The binder covers a largely loop-built surface of the acidic leucine-rich nuclear phosphoprotein 32 family member A-like protein from Paramacrobiotus metropolitanus, where a cluster of phenylalanines lies among polar and charged side chains. All structures and binding effects described here are computed, and none has been measured.

Target sequence: MSLIILTLKEDAWVELSRFQELEKFSAIDCGIRSLLGFPLLPKLRVLVLHDNQLDEFTVLQHTCPELQRLGIANNFVFFPSQLEPLRHLPKLVSLDVEDNDVCNILRFEVYMSRNFRNVKRHVVDFYDSDSDDDTGAN

Starting binder, an 86-residue minibinder: HELSEEEEEAQAKSDAKTEKRTRIIIKKIKQFAAEKNEEGLEQAVQAGQGLLKKLNPEVQEEMIEELREMVRWGEAAFAALIAASQ

A model of the two together, with the target as the first chain:
């Protein structure tokens, strides 16, 4: 099951909590400033939150245990430390942080290679493959 | 040719976001300076590279003047941020 929203309504997280079978969610350019109250989505694998104002991601380690792909391009990520909570996502394999000011920090690529060793940096969108099957492992 | 209403709204949204990002960086430099956190200061300047020059010129001038006053307090990070934006 997949859901795209184009605007964030006042009770969006409460309404989102009803979709317990949700596997993909996208909320691009919705003016989102916080993930506080983000619901437990036990089957969510792809989360696309590009073009928002997010600066903290701690809640995701508790609410999205199956998360594999996270898109947070063009948000308020200035420092590598803001990404530390994402290390606790056990199945994360793809992270898109493009167009965040953290990308201007000279040691950022070293930080990513050391702290996100199993995570690939590439574009994450709603229509992405659900896995890295396309890498041609077979 | 004047920008369409859609283009004007998008530009204003982008400008507001750039201004907000710049104010956050300046606040972080003040914080790291108070903590004597040299690594944080270096990172804040690097993260803020180019932000000032993306600002609306009037806002840019106001923030540069604010940063110059902070340089008089001896924090080289503010001077580096100004230099990186010019």
């Amino acid at each position: 099951m997949s859901l795209i929203i184009l605007t964030l309504k006042e009770d969006a997280w409460v309404e989102l909590s009803r979709f317990q079978e949700l596997e993909k969610f996208s909320a691009i350019d919705c003016g989102i400033r916080s993930l506080l109250g983000f619901p437990l989505l036990p089957k969510l694998r792809v989360l696309v939150l590009h073009d928002n104002q997010l600066d903290e991601f701690t809640v995701l380690q508790h609410t999205c245990p199956e998360l594999q792909r996270l898109g947070i391009a063009n948000n308020f990520v200035f420092f590598p430390s803001q990404l530390e909570p994402l290390r606790h996502l056990p199945k994360l394999v793809s992270l898109d942080v493009e167009d965040n000011d953290v990308c201007n920090i000279l040691r950022f690529e070293v930080y990513m290679s050391r702290n996100f060793r199993n995570v690939k940096r590439h574009v994450v969108d709603f229509y992405d493959s659900d896995s890295d099957d396309d890498t041609g492992a077979n | 040719h004047e920008l369409s209403e859609e283009e004007e709204e998008a530009q204003a949204k982008s400008d507001a976001k750039t201004e907000k990002r710049t104010r956050i960086i300046i606040k972080k430099i003040k914080q790291f300076a108070a903590e004597k956190n040299e690594e944080g200061l270096e990172q804040a300047v690097q993260a803020g590279q180019g932000l000032l020059k993306k600002l609306n010129p009037e806002v840019q001038e106001e923030m540069i003047e604010e940063l110059r006053e902070m340089v008089r307090w001896g924090e080289a990070a503010f001077a580096a941020l100004i230099a990186a934006s010019q």

Binder helix 1 runs from the target's Asp29 and Arg33 across Phe76, Phe78 and Phe79, while helix 2 meets Phe78, Phe79 and the stretch from Asp101 to Leu106. Each variant is made from, and compared with, the best design so far, called the template.

The first variant is R21Y/Q43L. Binder Arg21 lies against target Phe76 and Phe78 and forms a salt bridge with Asp101, and binder Gln43 touches target Phe79 and Ile105. The variant is a much poorer predicted binder, with no reliable placement on the target. Tyrosine cannot keep the salt bridge, a plausible cause, but the leucine may also contribute.

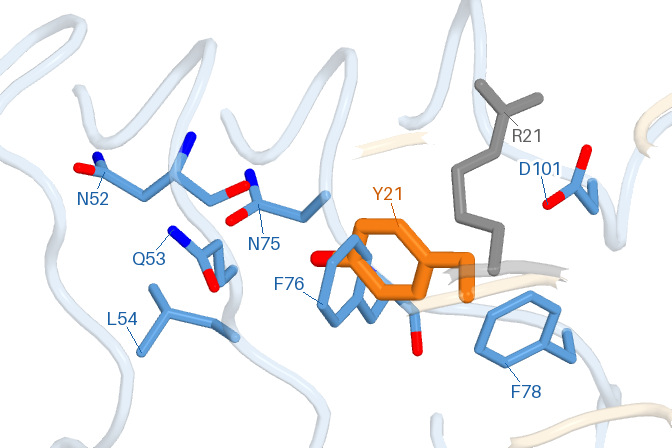
R21Y laid onto the template's pose near target Phe76, Phe78 and Asp101, with the old side chain gray, the new one orange and target residues blue. Here and below, any dashes link polar atoms that lie close in one sampled model; the discussion ignores those that don't recur across predictions.

K17N/A44K alters both helices. Binder Lys17 hydrogen-bonds to the backbone of target Asn52 and Asn74 and to the Asn74 side chain, and rests on Phe76; binder Ala44 sits against target Phe79. The modelled interaction gets far weaker, and no dependable pose emerges. Asparagine may be too short to reach the lysine's partners, and lysine too large for the alanine's space.

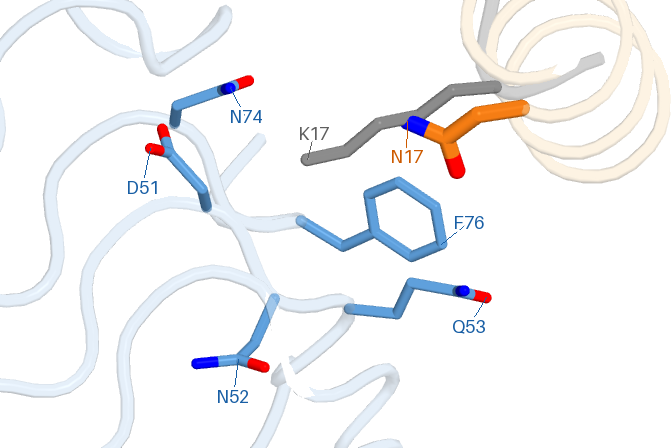
K17N laid onto the template's pose, with target Asn52, Asn74 and Phe76.

I24Q replaces a helix 1 isoleucine that contacts target Phe76 and Phe78. This is predicted to be very harmful, leaving the binder without a well-defined position. A polar amide is probably a poor substitute for branched hydrocarbon against these aromatic rings.

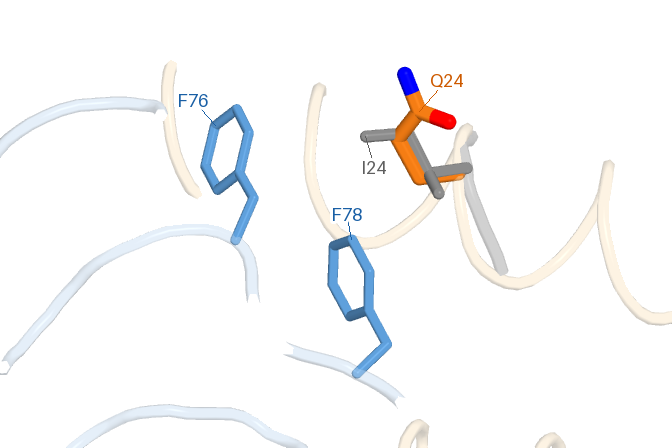
I24Q beside target Phe76 and Phe78.

K20E/R21K changes neighbors on helix 1. Binder Lys20 hydrogen-bonds to target Gln53 and touches Phe76, close to the like charge of Arg33, while binder Arg21 spans target Phe76, Phe78 and Asp101. The variant is a better predicted binder and becomes the template. Glu20 gives up the Gln53 hydrogen bond but forms a salt bridge with Arg33 and stays on Phe76, and Lys21 keeps the arginine's contacts. Turning repulsion into attraction is the likely benefit, although the replacements are not tested separately.

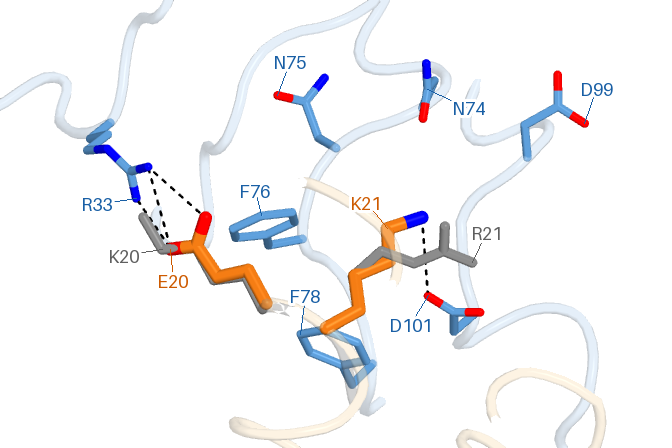
K20E/R21K with target Arg33, Phe76, Phe78 and Asp101.

A44N puts a polar amide in place of the binder methyl group that meets target Phe79. The modelled interaction becomes much weaker, and the complex cannot be placed with confidence. Either extra bulk or polarity next to the ring could be responsible.

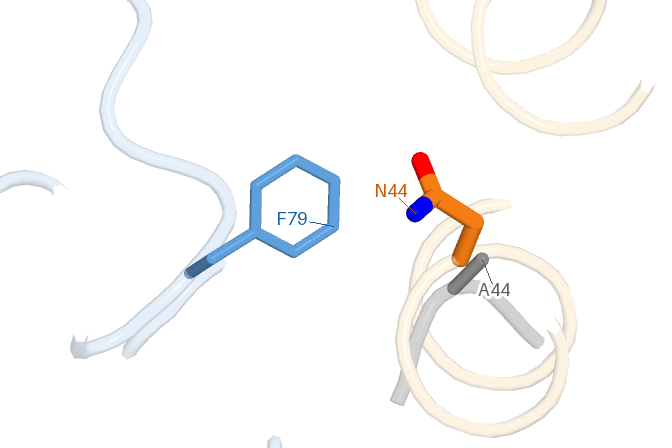
A44N next to target Phe79.

K17E reverses the charge of the binder lysine that hydrogen-bonds to target Asn52 and Asn74. The result is a far poorer predicted binder with no settled pose. Backbone carbonyl oxygens accept hydrogen bonds from an ammonium group, whereas a carboxylate has none to donate, which probably explains the loss.

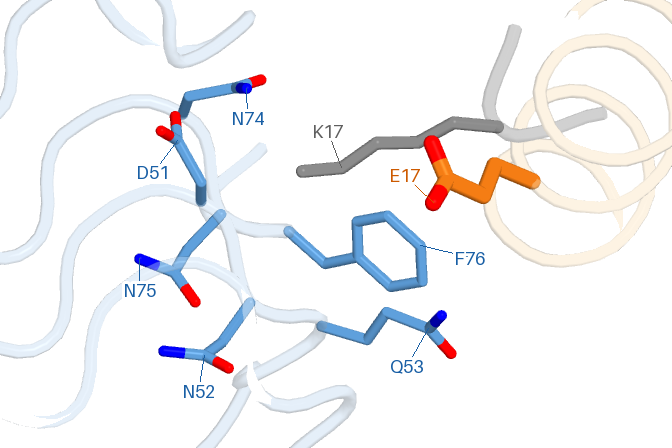
K17E among target Asp51, Asn52, Asn74 and Phe76.

A44L exchanges the binder alanine facing target Phe79 for a larger nonpolar residue. The replacement is predicted to be strongly harmful, although Leu44 still touches Phe79. Since lysine, asparagine and leucine at this position all accompany large losses, limited room is a more likely explanation than polarity.

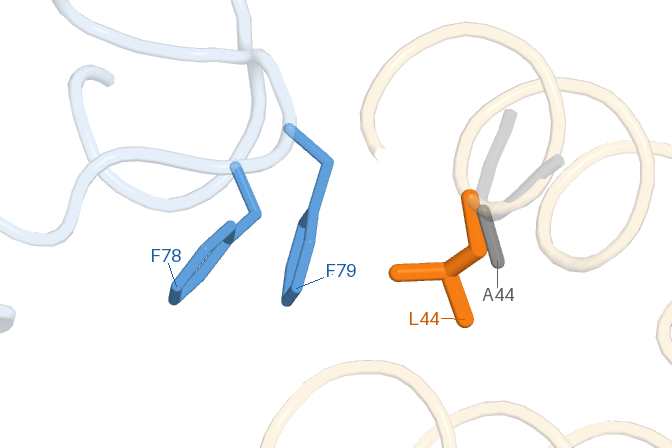
A44L with target Phe78 and Phe79.

I25F introduces a ring on helix 1, where binder Ile25 leans on target Phe78. The modelled interaction weakens greatly. Phe25 reaches both Phe78 and Phe79, binder Ile24 and Lys28 pick up target Asp55, and Lys28 also meets Phe78, but binder Lys17 loses its hydrogen bonds to target Asn52 and Asn74. The ring appears to shift the helix, and the new contacts seem not to make up for that loss.

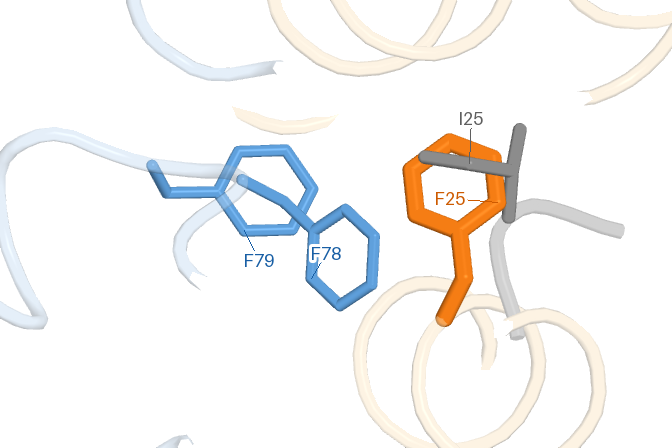
I25F against target Phe78 and Phe79.

A47V enlarges a helix 2 alanine that touches target Phe78, Asp101 and Ile105. The replacement is predicted to be helpful, and this variant is the new template. Val47 keeps those neighbors, and binder Lys54 gains a salt bridge with target Asp101. The added methyl groups probably fill the space more completely and may settle the helix where Lys54 can reach its partner.

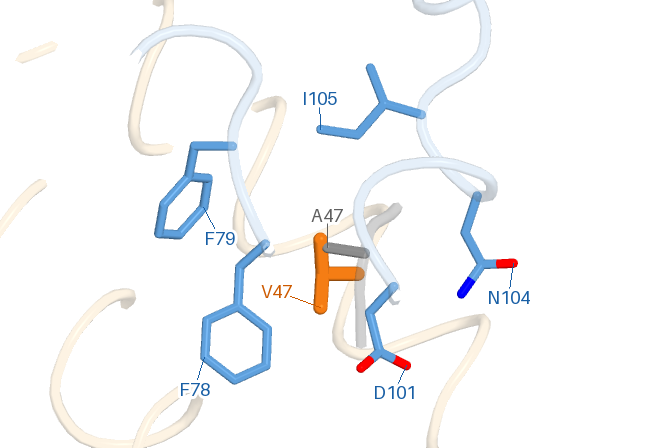
A47V surrounded by target Phe78, Asp101, Asn104 and Ile105.

K17M/K21M substitutes methionine for binder Lys17, which bonds to target Asn52 and Asn74, and for binder Lys21, which pairs with target Asp101; both also rest on Phe76. This is a much poorer predicted binder, and no trustworthy pose is found. Methionine offers a similar length without the charged tip, suggesting that nonpolar contact is insufficient at one or both sites.

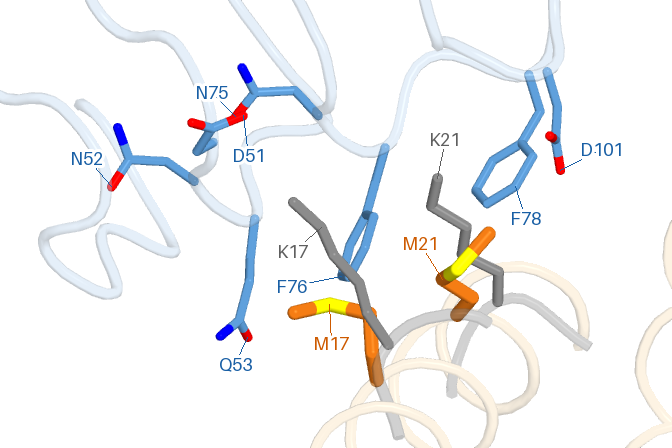
K17M/K21M with target Asn52, Phe76, Phe78 and Asp101.

Q43M replaces the helix 2 glutamine lying against target Phe79 and Ile105. The modelled interaction gets weaker. Met43 retains both and adds Pro80, and binder Ile25 reaches target Phe79, but binder Gln46 loses target Ile105 and binder Val47 loses target Asp101. The gain near Pro80 may come at the expense of the fit further along helix 2.

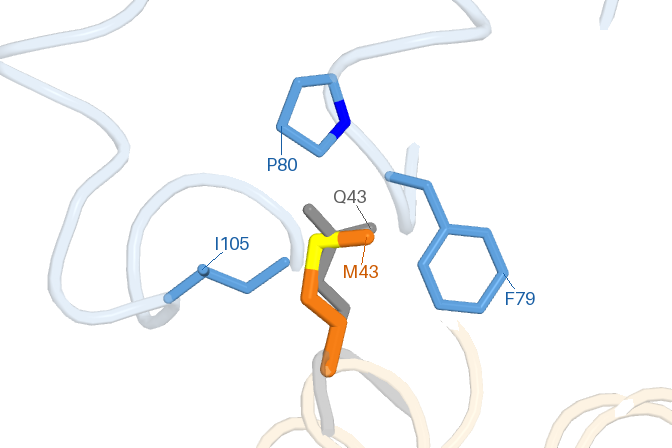
Q43M near target Phe79, Pro80 and Ile105.

In K13P/K21L, the residues replaced are binder Lys13, which forms a salt bridge with target Asp29, and binder Lys21, which pairs with Asp101 beside Phe76 and Phe78. Together the replacements are predicted to be very harmful, and the binder's placement becomes uncertain. Neither new residue can form a salt bridge, and proline may also distort helix 1, so the cause cannot be narrowed to one position.

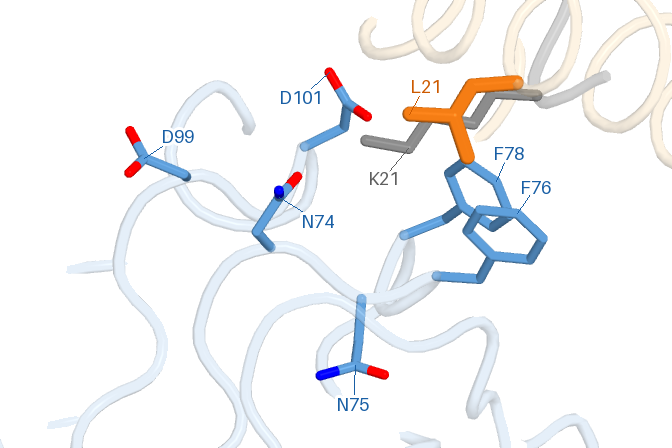
K21L with target Phe76, Phe78 and Asp101.

K28W places an indole on helix 1, where binder Lys28 lies along target Phe79. The variant is a poorer predicted binder. Trp28 still touches Phe79 and binder Ile25 joins it, but binder Gln46 no longer nestles against target Ile105 and Leu106. The bulky ring plausibly nudges helix 2 away from that edge of the site.

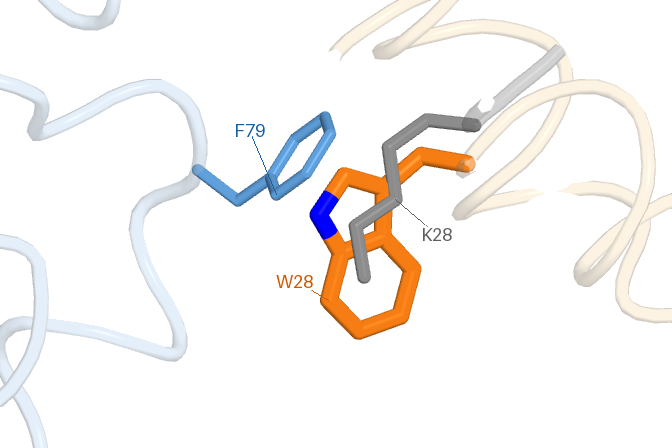
K28W beside target Phe79.

Q43E gives a negative charge to the binder residue contacting target Phe79 and Ile105. It is predicted to be harmless but brings no clear gain, so the template is retained. Glu43 keeps both contacts, and it and binder Glu39 form salt bridges with target Arg107. The contacts do not explain why these new pairs add so little.

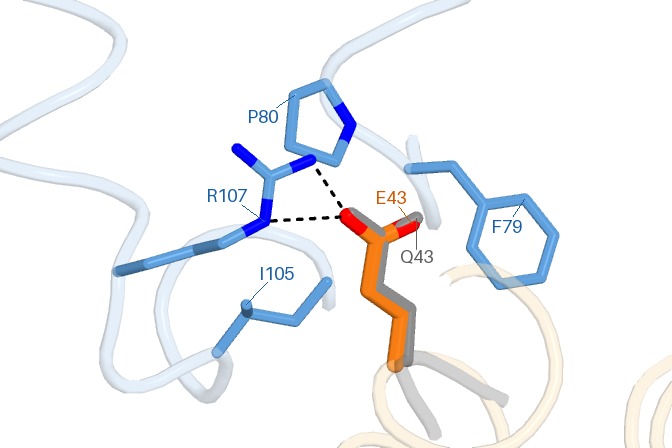
Q43E with target Phe79, Ile105 and Arg107.

K21R/K36G restores arginine where binder Lys21 meets target Phe76, Phe78 and Asp101, and replaces Lys36, a binder loop residue with no lasting target contact. The modelled interaction is essentially unchanged, and the template stays. Arg21 makes the same contacts as lysine, and Gly36 remains clear of the target. Either basic residue seems to serve at position 21, which suggests that Glu20 drove the earlier K20E/R21K gain.

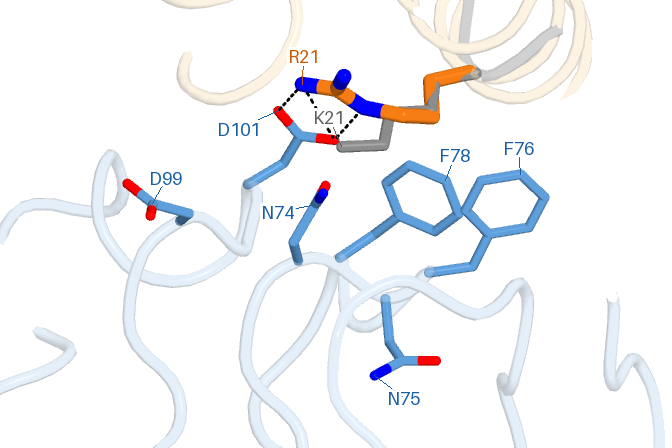
K21R with target Phe76, Phe78 and Asp101.

F32V shortens the helix 1 phenylalanine that touches target Phe79. The replacement is predicted to be neutral and is not carried forward. Val32 makes no persistent contact with the target, so this ring-to-ring contact probably contributes little.

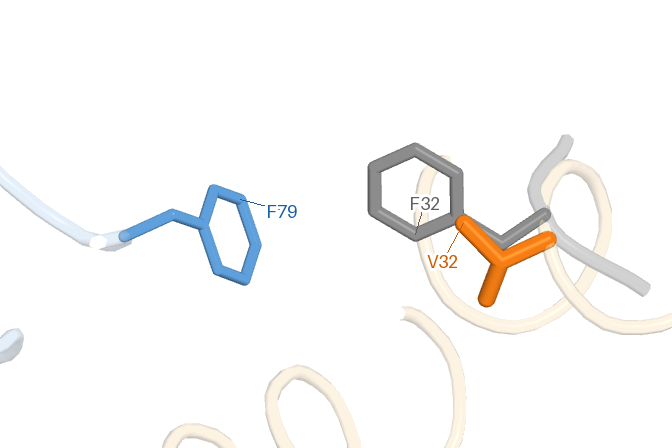
F32V and target Phe79.

The best design overall carries K20E/R21K/A47V. It is a much better predicted binder than the starting design, and its interface is modelled with confidence.

Final sequence: HELSEEEEEAQAKSDAKTEEKTRIIIKKIKQFAAEKNEEGLEQAVQVGQGLLKKLNPEVQEEMIEELREMVRWGEAAFAALIAASQ

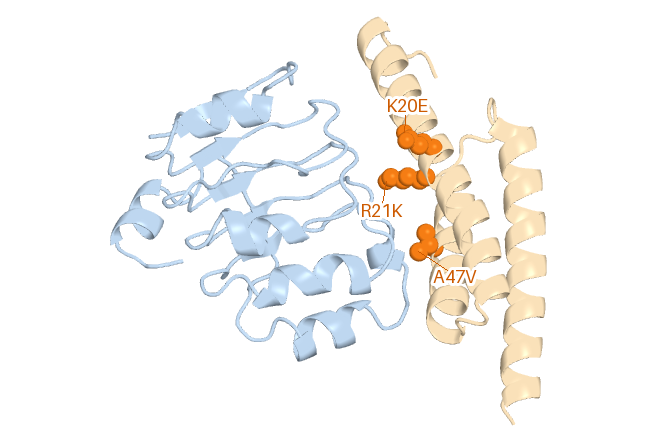
The final complex, with the target pale blue, the binder pale orange and the side chains that differ from the start shown as orange spheres.

The predictions favor a binder that fits closely around target Phe76, Phe78 and Phe79 and matches the polar groups nearby. On binder helix 1, they favor lysine at 17 to donate hydrogen bonds to target Asn52 and Asn74, glutamate at 20 opposite Arg33, and isoleucines at 24 and 25 against the rings. Lysine or arginine suits binder position 21, opposite target Asp101, and Lys13 pairs with target Asp29, although both charges are removed only alongside other replacements. On helix 2, the preference is for alanine at 44, valine at 47, and glutamine or glutamate at 43, with Gln46 held against target Ile105 and Leu106 and Lys54 reaching Asp101. Binder positions 32 and 36 appear tolerant.

The predictions argue against an acid at binder position 17, a polar amide at 24, anything larger than alanine at 44, bulky rings at 25 or 28, and methionine at 43. Added contacts seem to be of little use on this surface when they cost the Lys17 hydrogen bonds or loosen the fit of helix 2.